The starting design was a 76-residue minibinder with three helices, directed against the phosphocarrier protein HPr from Bacillota.

Target sequence: MVETKGVIKIPIGLHARPAVIFIQKASEFTSNIKLIKDEFEVDGKSIMGVMSLALGHGEEVTIRAEGEDEQEAVETLIKLLEELA

Starting design: SDPLYNLLLYARSFFKELAEDPRTRKIAENAVKIAKKAIKDFEKAGTKKSKLKLMAKWLNGLKQFEKDLKEIERNN

The two are predicted to dock like this:
């Protein structure tokens, strides 16, 4: 199990097209993936879950991955939050 | 300040933006329709019980959208 914090640097937040790119990339990994903000935890492979967090620009989120590709999953998904424009 | 109502308003905006993108337009247009109906029904609902029923119906109506969204770039 790997857990890492990242900051949303996407100007519009994890919204619309960026959110789609995120869940599609997350779905390529076999690990279980969770997005965690404050007390809320959602499936990182679910557009409805990701949407419900309403993650805006500048907000901090935790990505937790558990599985065979857990390290690669966290590294890739953190990069998306910070570099996807 | 109803958190469920605010989620529906946000979802409509979310899906409208996806509907403007040609890559997701076809599947997102239906999600926009579903969100608009959910908002109207929610505005008329008088009880917490009826609002929860509407939320469940709305989530169920979006199951096909989520499936289609995950498959869209698998074929590209």
């Amino acid at each position: 199990m790997v857990e890492t914090k990242g900051v949303i640097k996407i100007p519009i937040g994890l919204h619309a097209r960026p959110a789609v790119i995120f869940i599609q990339k997350a779905s390529e990994f076999t690990s279980n993936i969770k997005l965690i903000k404050d007390e809320f935890e959602v499936d990182g492979k679910s557009i409805m879950g990701v949407m419900s967090l309403a993650l805006g620009h500048g907000e901090e989120v935790t990505i937790r991955a558990e599985g065979e590709d857990e390290q690669e999953a966290v590294e890739t998904l953190i990069k998306l939050l910070e570099e996807l424009a | 300040s109803d958190p469920l109502y605010n989620l529906l308003l946000y979802a409509r905006s979310f899906f409208k933006e996806l509907a403007e993108d040609p890559r997701t337009r076809k599947i997102a247009e239906n999600a926009v329709k579903i969100a608009k109906k959910a908002i109207k029904d929610f505005e008329k609902a008088g009880t917490k019980k009826s609002k929860l029923k509407l939320m469940a119906k709305w989530l169920n109506g979006l199951k096909q959208f989520e499936k289609d969204l995950k498959e869209i770039e698998r074929n590209n």

All structures and binding effects described here were computed, not measured.

On the binder's first helix, Y10, A11, F14 and F15 gathered around target M51, while L18 lay against target A16 and V20. On its third helix, W58 and L62 met target M48, E66 hydrogen-bonded to target S46, and L69 covered target V20 and I47. Binder D21 and E73 formed salt bridges with target R17. Each round changed the best design so far, called the parent sequence.

## Round 1: positions 21 and 47

In silico, swapping D to E at position 21 and T to D at position 47 left predicted affinity about the same. The longer loop residue E21 kept the salt bridge to target R17, and binder position 47 made no lasting contact in either form. Neither swap was kept.

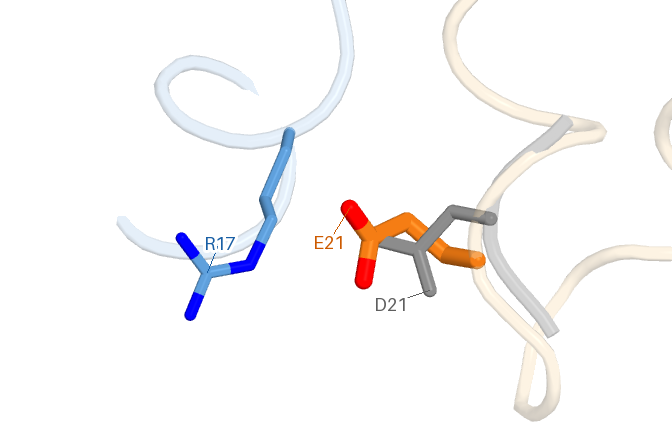
D to E at position 21 beside target R17, with the old side chain gray, the new one orange and the target blue. In every panel, a dashed line is a polar contact in that particular model; the text follows the consensus of the predictions, so the two can differ.

## Round 2: position 72

What I to Q at position 72 did, basically, was leave predicted binding as it was. Isoleucine had only grazed target Q24, so little was lost when glutamine found no steady partner. The parent sequence stood.

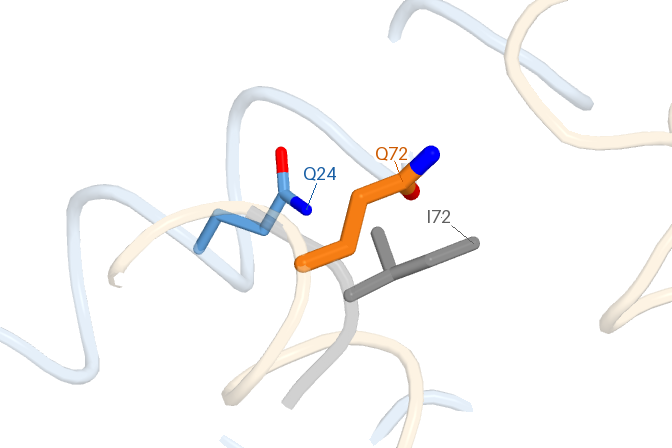
I to Q at position 72, with target Q24.

## Round 3: position 65

Checked in silico, F to K at position 65 looked like a downgrade and was dropped. The third-helix ring had brushed target I47, and the variant could not be placed reliably. A charge was probably unwelcome beside that nonpolar residue.

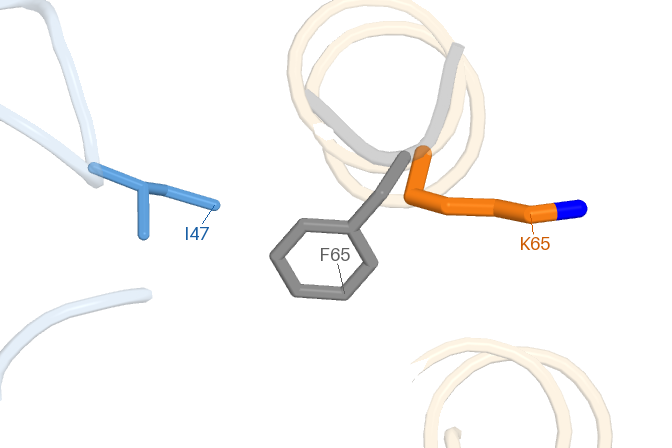
F to K at position 65, with target I47.

## Round 4: position 13

Swapping S to D at position 13 was not expected to alter affinity. The first-helix serine had scarcely reached target H15, and aspartate made no stable contact. The swap was not retained.

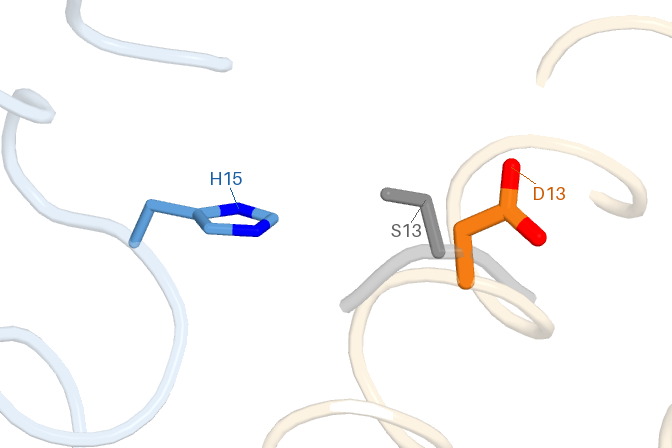
S to D at position 13, with target H15.

## Round 5: positions 72 and 73

The combined effect of I to S at position 72 and E to T at position 73 was to leave modelled binding much as before. Binder S72 gained a hydrogen bond to target Q24, while T73 still touched that residue but lost the salt bridge to target R17. Gain and loss may have cancelled, and the parent sequence stayed.

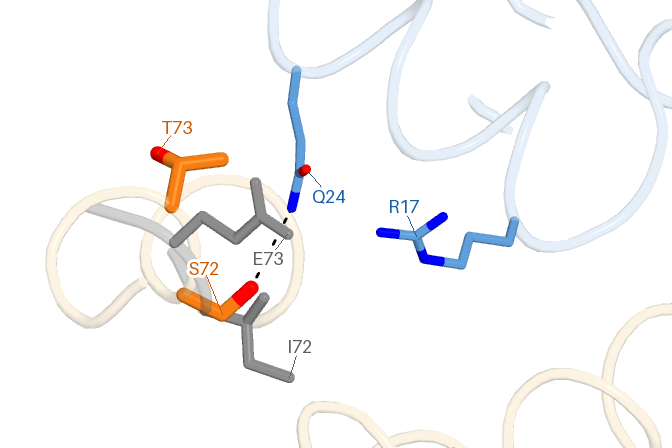
I to S at position 72 and E to T at position 73, with target R17 and Q24.

## Round 6: position 73

On computation, E to H at position 73 looked like a wash. Histidine traded the salt bridge with target R17 for hydrogen bonds to target E28 and the backbone of target Q24. These polar arrangements seemed about equally useful, and the swap was set aside.

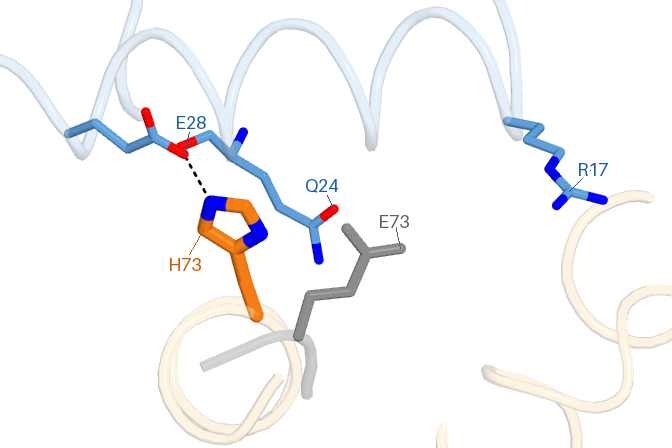
E to H at position 73, with target R17, Q24 and E28.

## Round 7: position 70

In silico, K to D at position 70 lowered predicted affinity and was discarded. Lysine had donated a hydrogen bond to the backbone of target K45, which a short, negatively charged side chain presumably could not replace. No dependable model of the complex emerged.

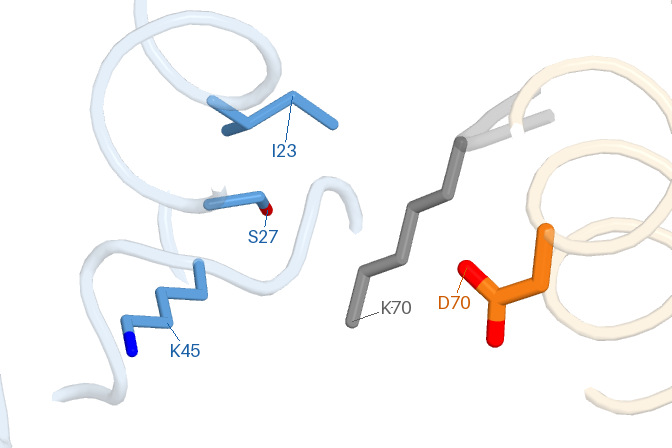
K to D at position 70, with target I23, S27 and K45.

## Round 8: position 73

What E to L at position 73 did was boost predicted binding. Leucine gave up the salt bridge to target R17 and settled against V20, I23 and Q24 on a target helix. That largely nonpolar patch apparently suited a hydrocarbon side chain better than the polar ones tried earlier. This variant became the parent sequence.

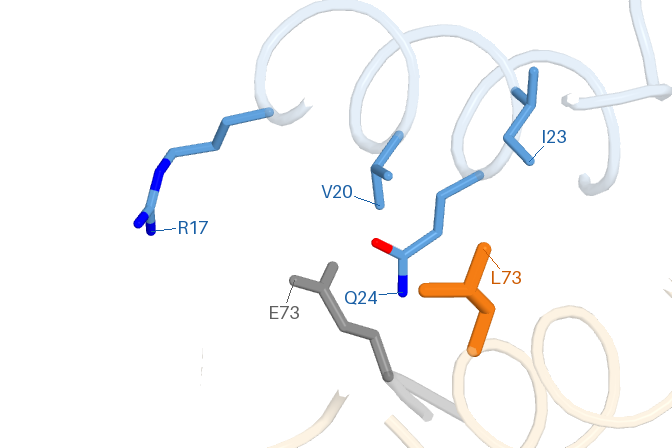
E to L at position 73, with target R17, V20, I23 and Q24.

## Round 9: position 15

When modelled, F to A at position 15 looked like a severe downgrade and was rejected. The first-helix ring had rested on target M51, and without it the binder's placement was uncertain. Alanine's methyl group probably left a hollow in the interface.

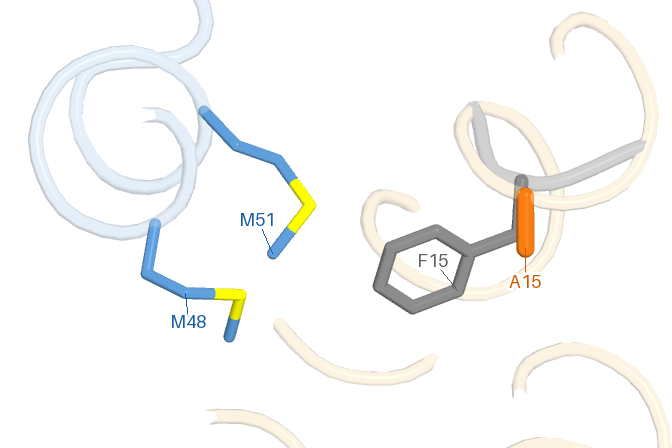
F to A at position 15, laid onto the earlier design's pose, with target M48 and M51.

## Round 10: position 73

Swapping L to V at position 73 made little difference to computed affinity. Valine no longer reached target V20 but still lay against target I23 and Q24, suggesting that a smaller aliphatic group sufficed. Leucine remained in the parent sequence.

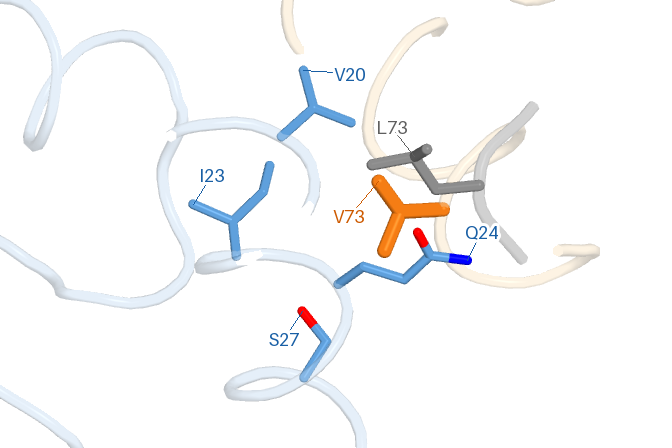
L to V at position 73, with target V20, I23, Q24 and S27.

## Round 11: position 10

The effect of Y to Q at position 10 was to reduce predicted binding sharply. Tyrosine had hydrogen-bonded to target H15 and pressed against target H15, M51 and A54. Glutamine gave no trustworthy pose, probably because an amide could not replace the ring's broad surface. Tyrosine stayed.

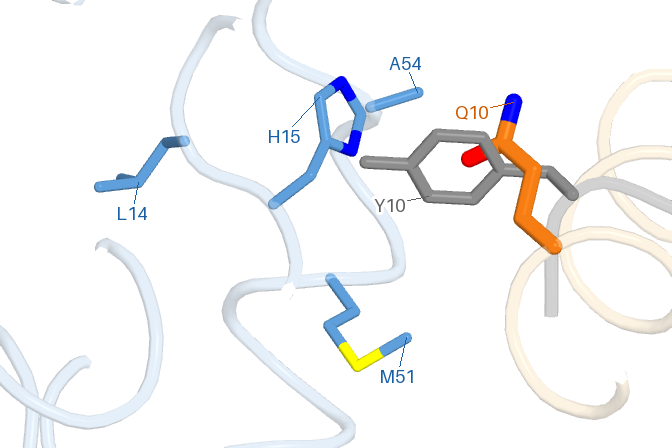
Y to Q at position 10, with target L14, H15, M51 and A54.

## Round 12: position 17

Checked in silico, E to D at position 17 looked like an upgrade. In the parent sequence, this first-helix glutamate touched only target A16, although it had hydrogen-bonded to target H15 in the starting design. Aspartate both contacted and hydrogen-bonded to that histidine, perhaps because its shorter chain positioned the carboxylate better. The swap was carried forward.

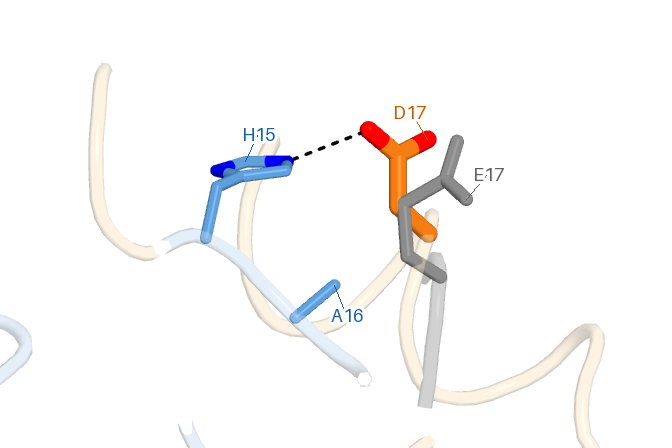
E to D at position 17, with target H15 and A16.

## Round 13: position 18

Swapping L to P at position 18 was predicted to lower affinity greatly and was not kept. Leucine had covered target A16 and V20, whereas the variant had no convincing placement. Proline lacks a backbone amide hydrogen, so it probably distorted the first helix besides removing that packing.

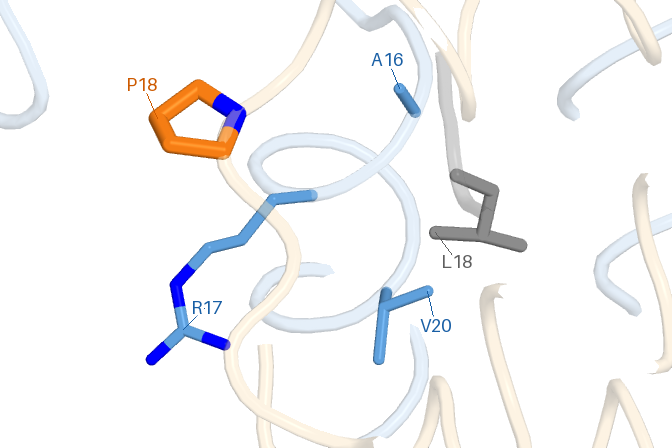
L to P at position 18, laid onto the earlier design's pose, with target A16, R17 and V20.

## Round 14: position 65

What F to I at position 65 did was reduce modelled binding. Phenylalanine by now sat against target I47, but isoleucine held no steady contact. Since lysine had also fared worse, the site seemed to need the ring's reach as well as its nonpolar character. Phenylalanine was retained.

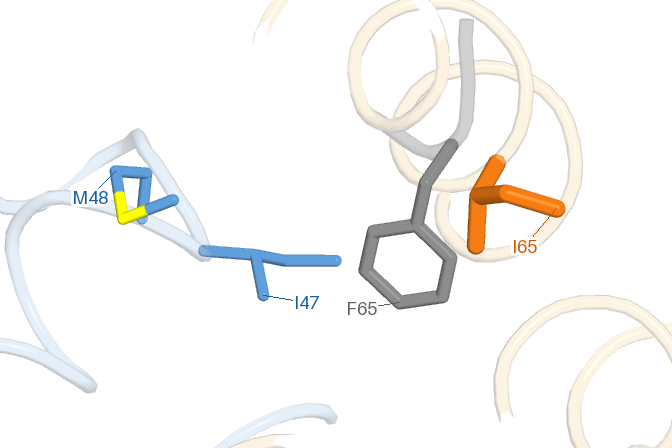
F to I at position 65, with target I47 and M48.

## Round 15: position 10

On computation, Y to T at position 10 looked like a major downgrade and was dropped. The complex could not be modelled with confidence. Threonine offered a hydroxyl but, like glutamine, presumably could not span target H15, M51 and A54 as tyrosine had.

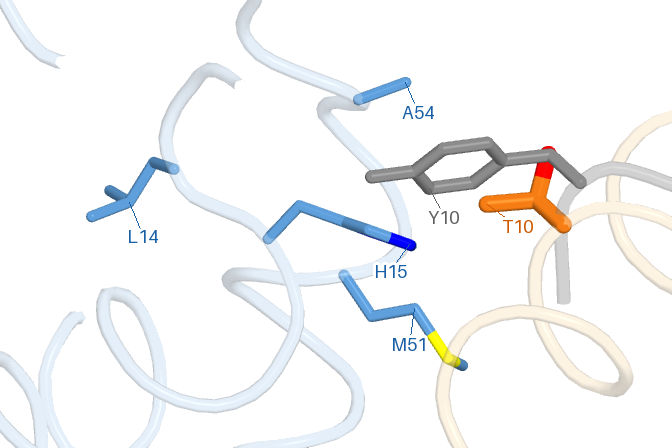
Y to T at position 10, with target L14, H15, M51 and A54.

## Round 16: position 35

In silico, A to T at position 35 raised predicted affinity by a large margin, and the swap joined the parent sequence. This position lay on the binder's second helix, where neither residue made steady contact with the target. The contacts did not explain the gain.

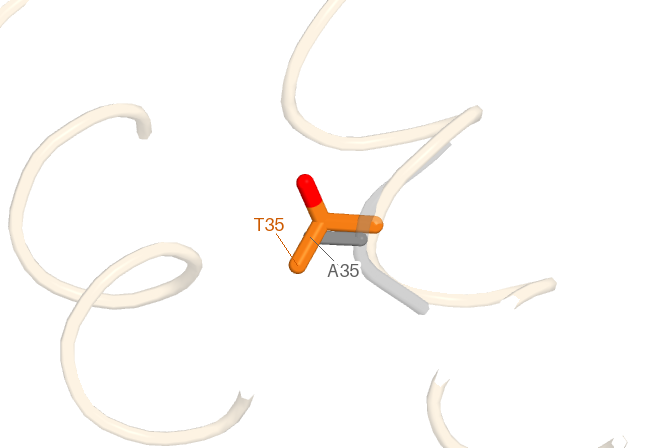
A to T at position 35, with no target residue near enough to draw.

## Round 17: positions 11 and 17

Together, A to D at position 11 and D to K at position 17 cut predicted binding steeply, leaving no reliable pose. The first put a charge where alanine had met target M51, and the second removed the carboxylate bonded to target H15. Either or both could have been responsible, and neither was kept.

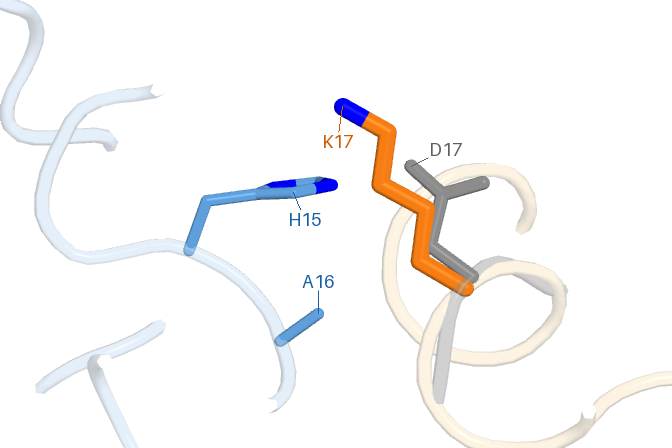
D to K at position 17, laid onto the earlier design's pose, with target H15 and A16.

## Round 18: positions 24 and 69

Checked in silico, T to F at position 24 with L to F at position 69 looked like an upgrade. In the binder's loop, F24 reached target V20 where threonine had made no lasting contact, while F69 kept leucine's contacts with target V20 and I47. Binder F15 and F65 gained contact with target M48, and binder L18 lost its hold on target A16 and V20. Fuller nonpolar coverage may have helped, but neither swap could be credited alone. Both were kept.

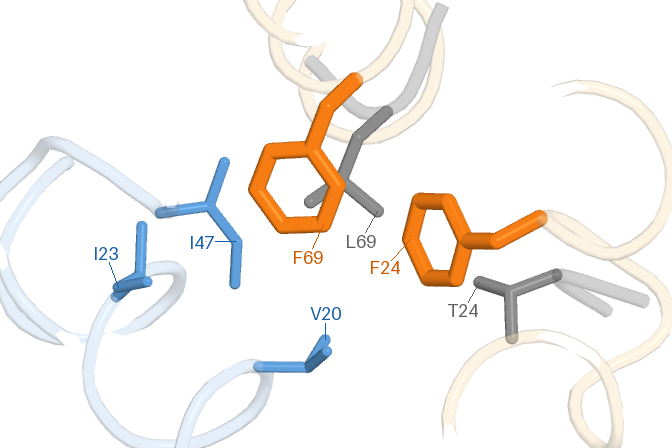
T to F at position 24 and L to F at position 69, with target V20, I23 and I47.

## The resulting design

The best design came from round 18 and carried five swaps: E to D at position 17, T to F at position 24, A to T at position 35, L to F at position 69 and E to L at position 73. Its predicted binding was far better than that of the start, and its interface was modelled with confidence.

Final sequence: SDPLYNLLLYARSFFKDLAEDPRFRKIAENAVKITKKAIKDFEKAGTKKSKLKLMAKWLNGLKQFEKDFKEILRNN

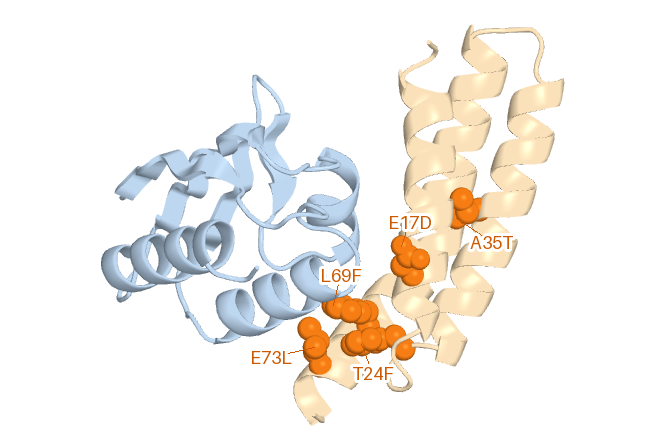
The whole final complex, with the target pale blue, the binder pale orange and side chains that differ from the start as orange spheres.

## What HPr wanted from a binder

The predictions favored large nonpolar side chains over target V20, I47, M48 and M51. On the binder's first helix, that meant tyrosine at position 10, which also hydrogen-bonded to target H15, and phenylalanine at 15. On the third, it meant phenylalanine at 65, with leucine or valine at 73 facing target I23 and Q24. Phenylalanines at 24 and 69 were favored as a pair. Binder F14, W58, L62 and E66 also lined the interface but were never varied.

Among the binder's polar residues, the predictions preferred aspartate to glutamate at 17, beside target H15, and lysine to aspartate at 70. They also favored threonine at 35, for no reason visible in the contacts. Swaps at binder positions 13, 21, 47 and 72 mattered little.

The changes to avoid, by these predictions, were removing the rings at binder positions 10, 15 or 65, placing proline at 18, and combining aspartate at 11 with lysine at 17.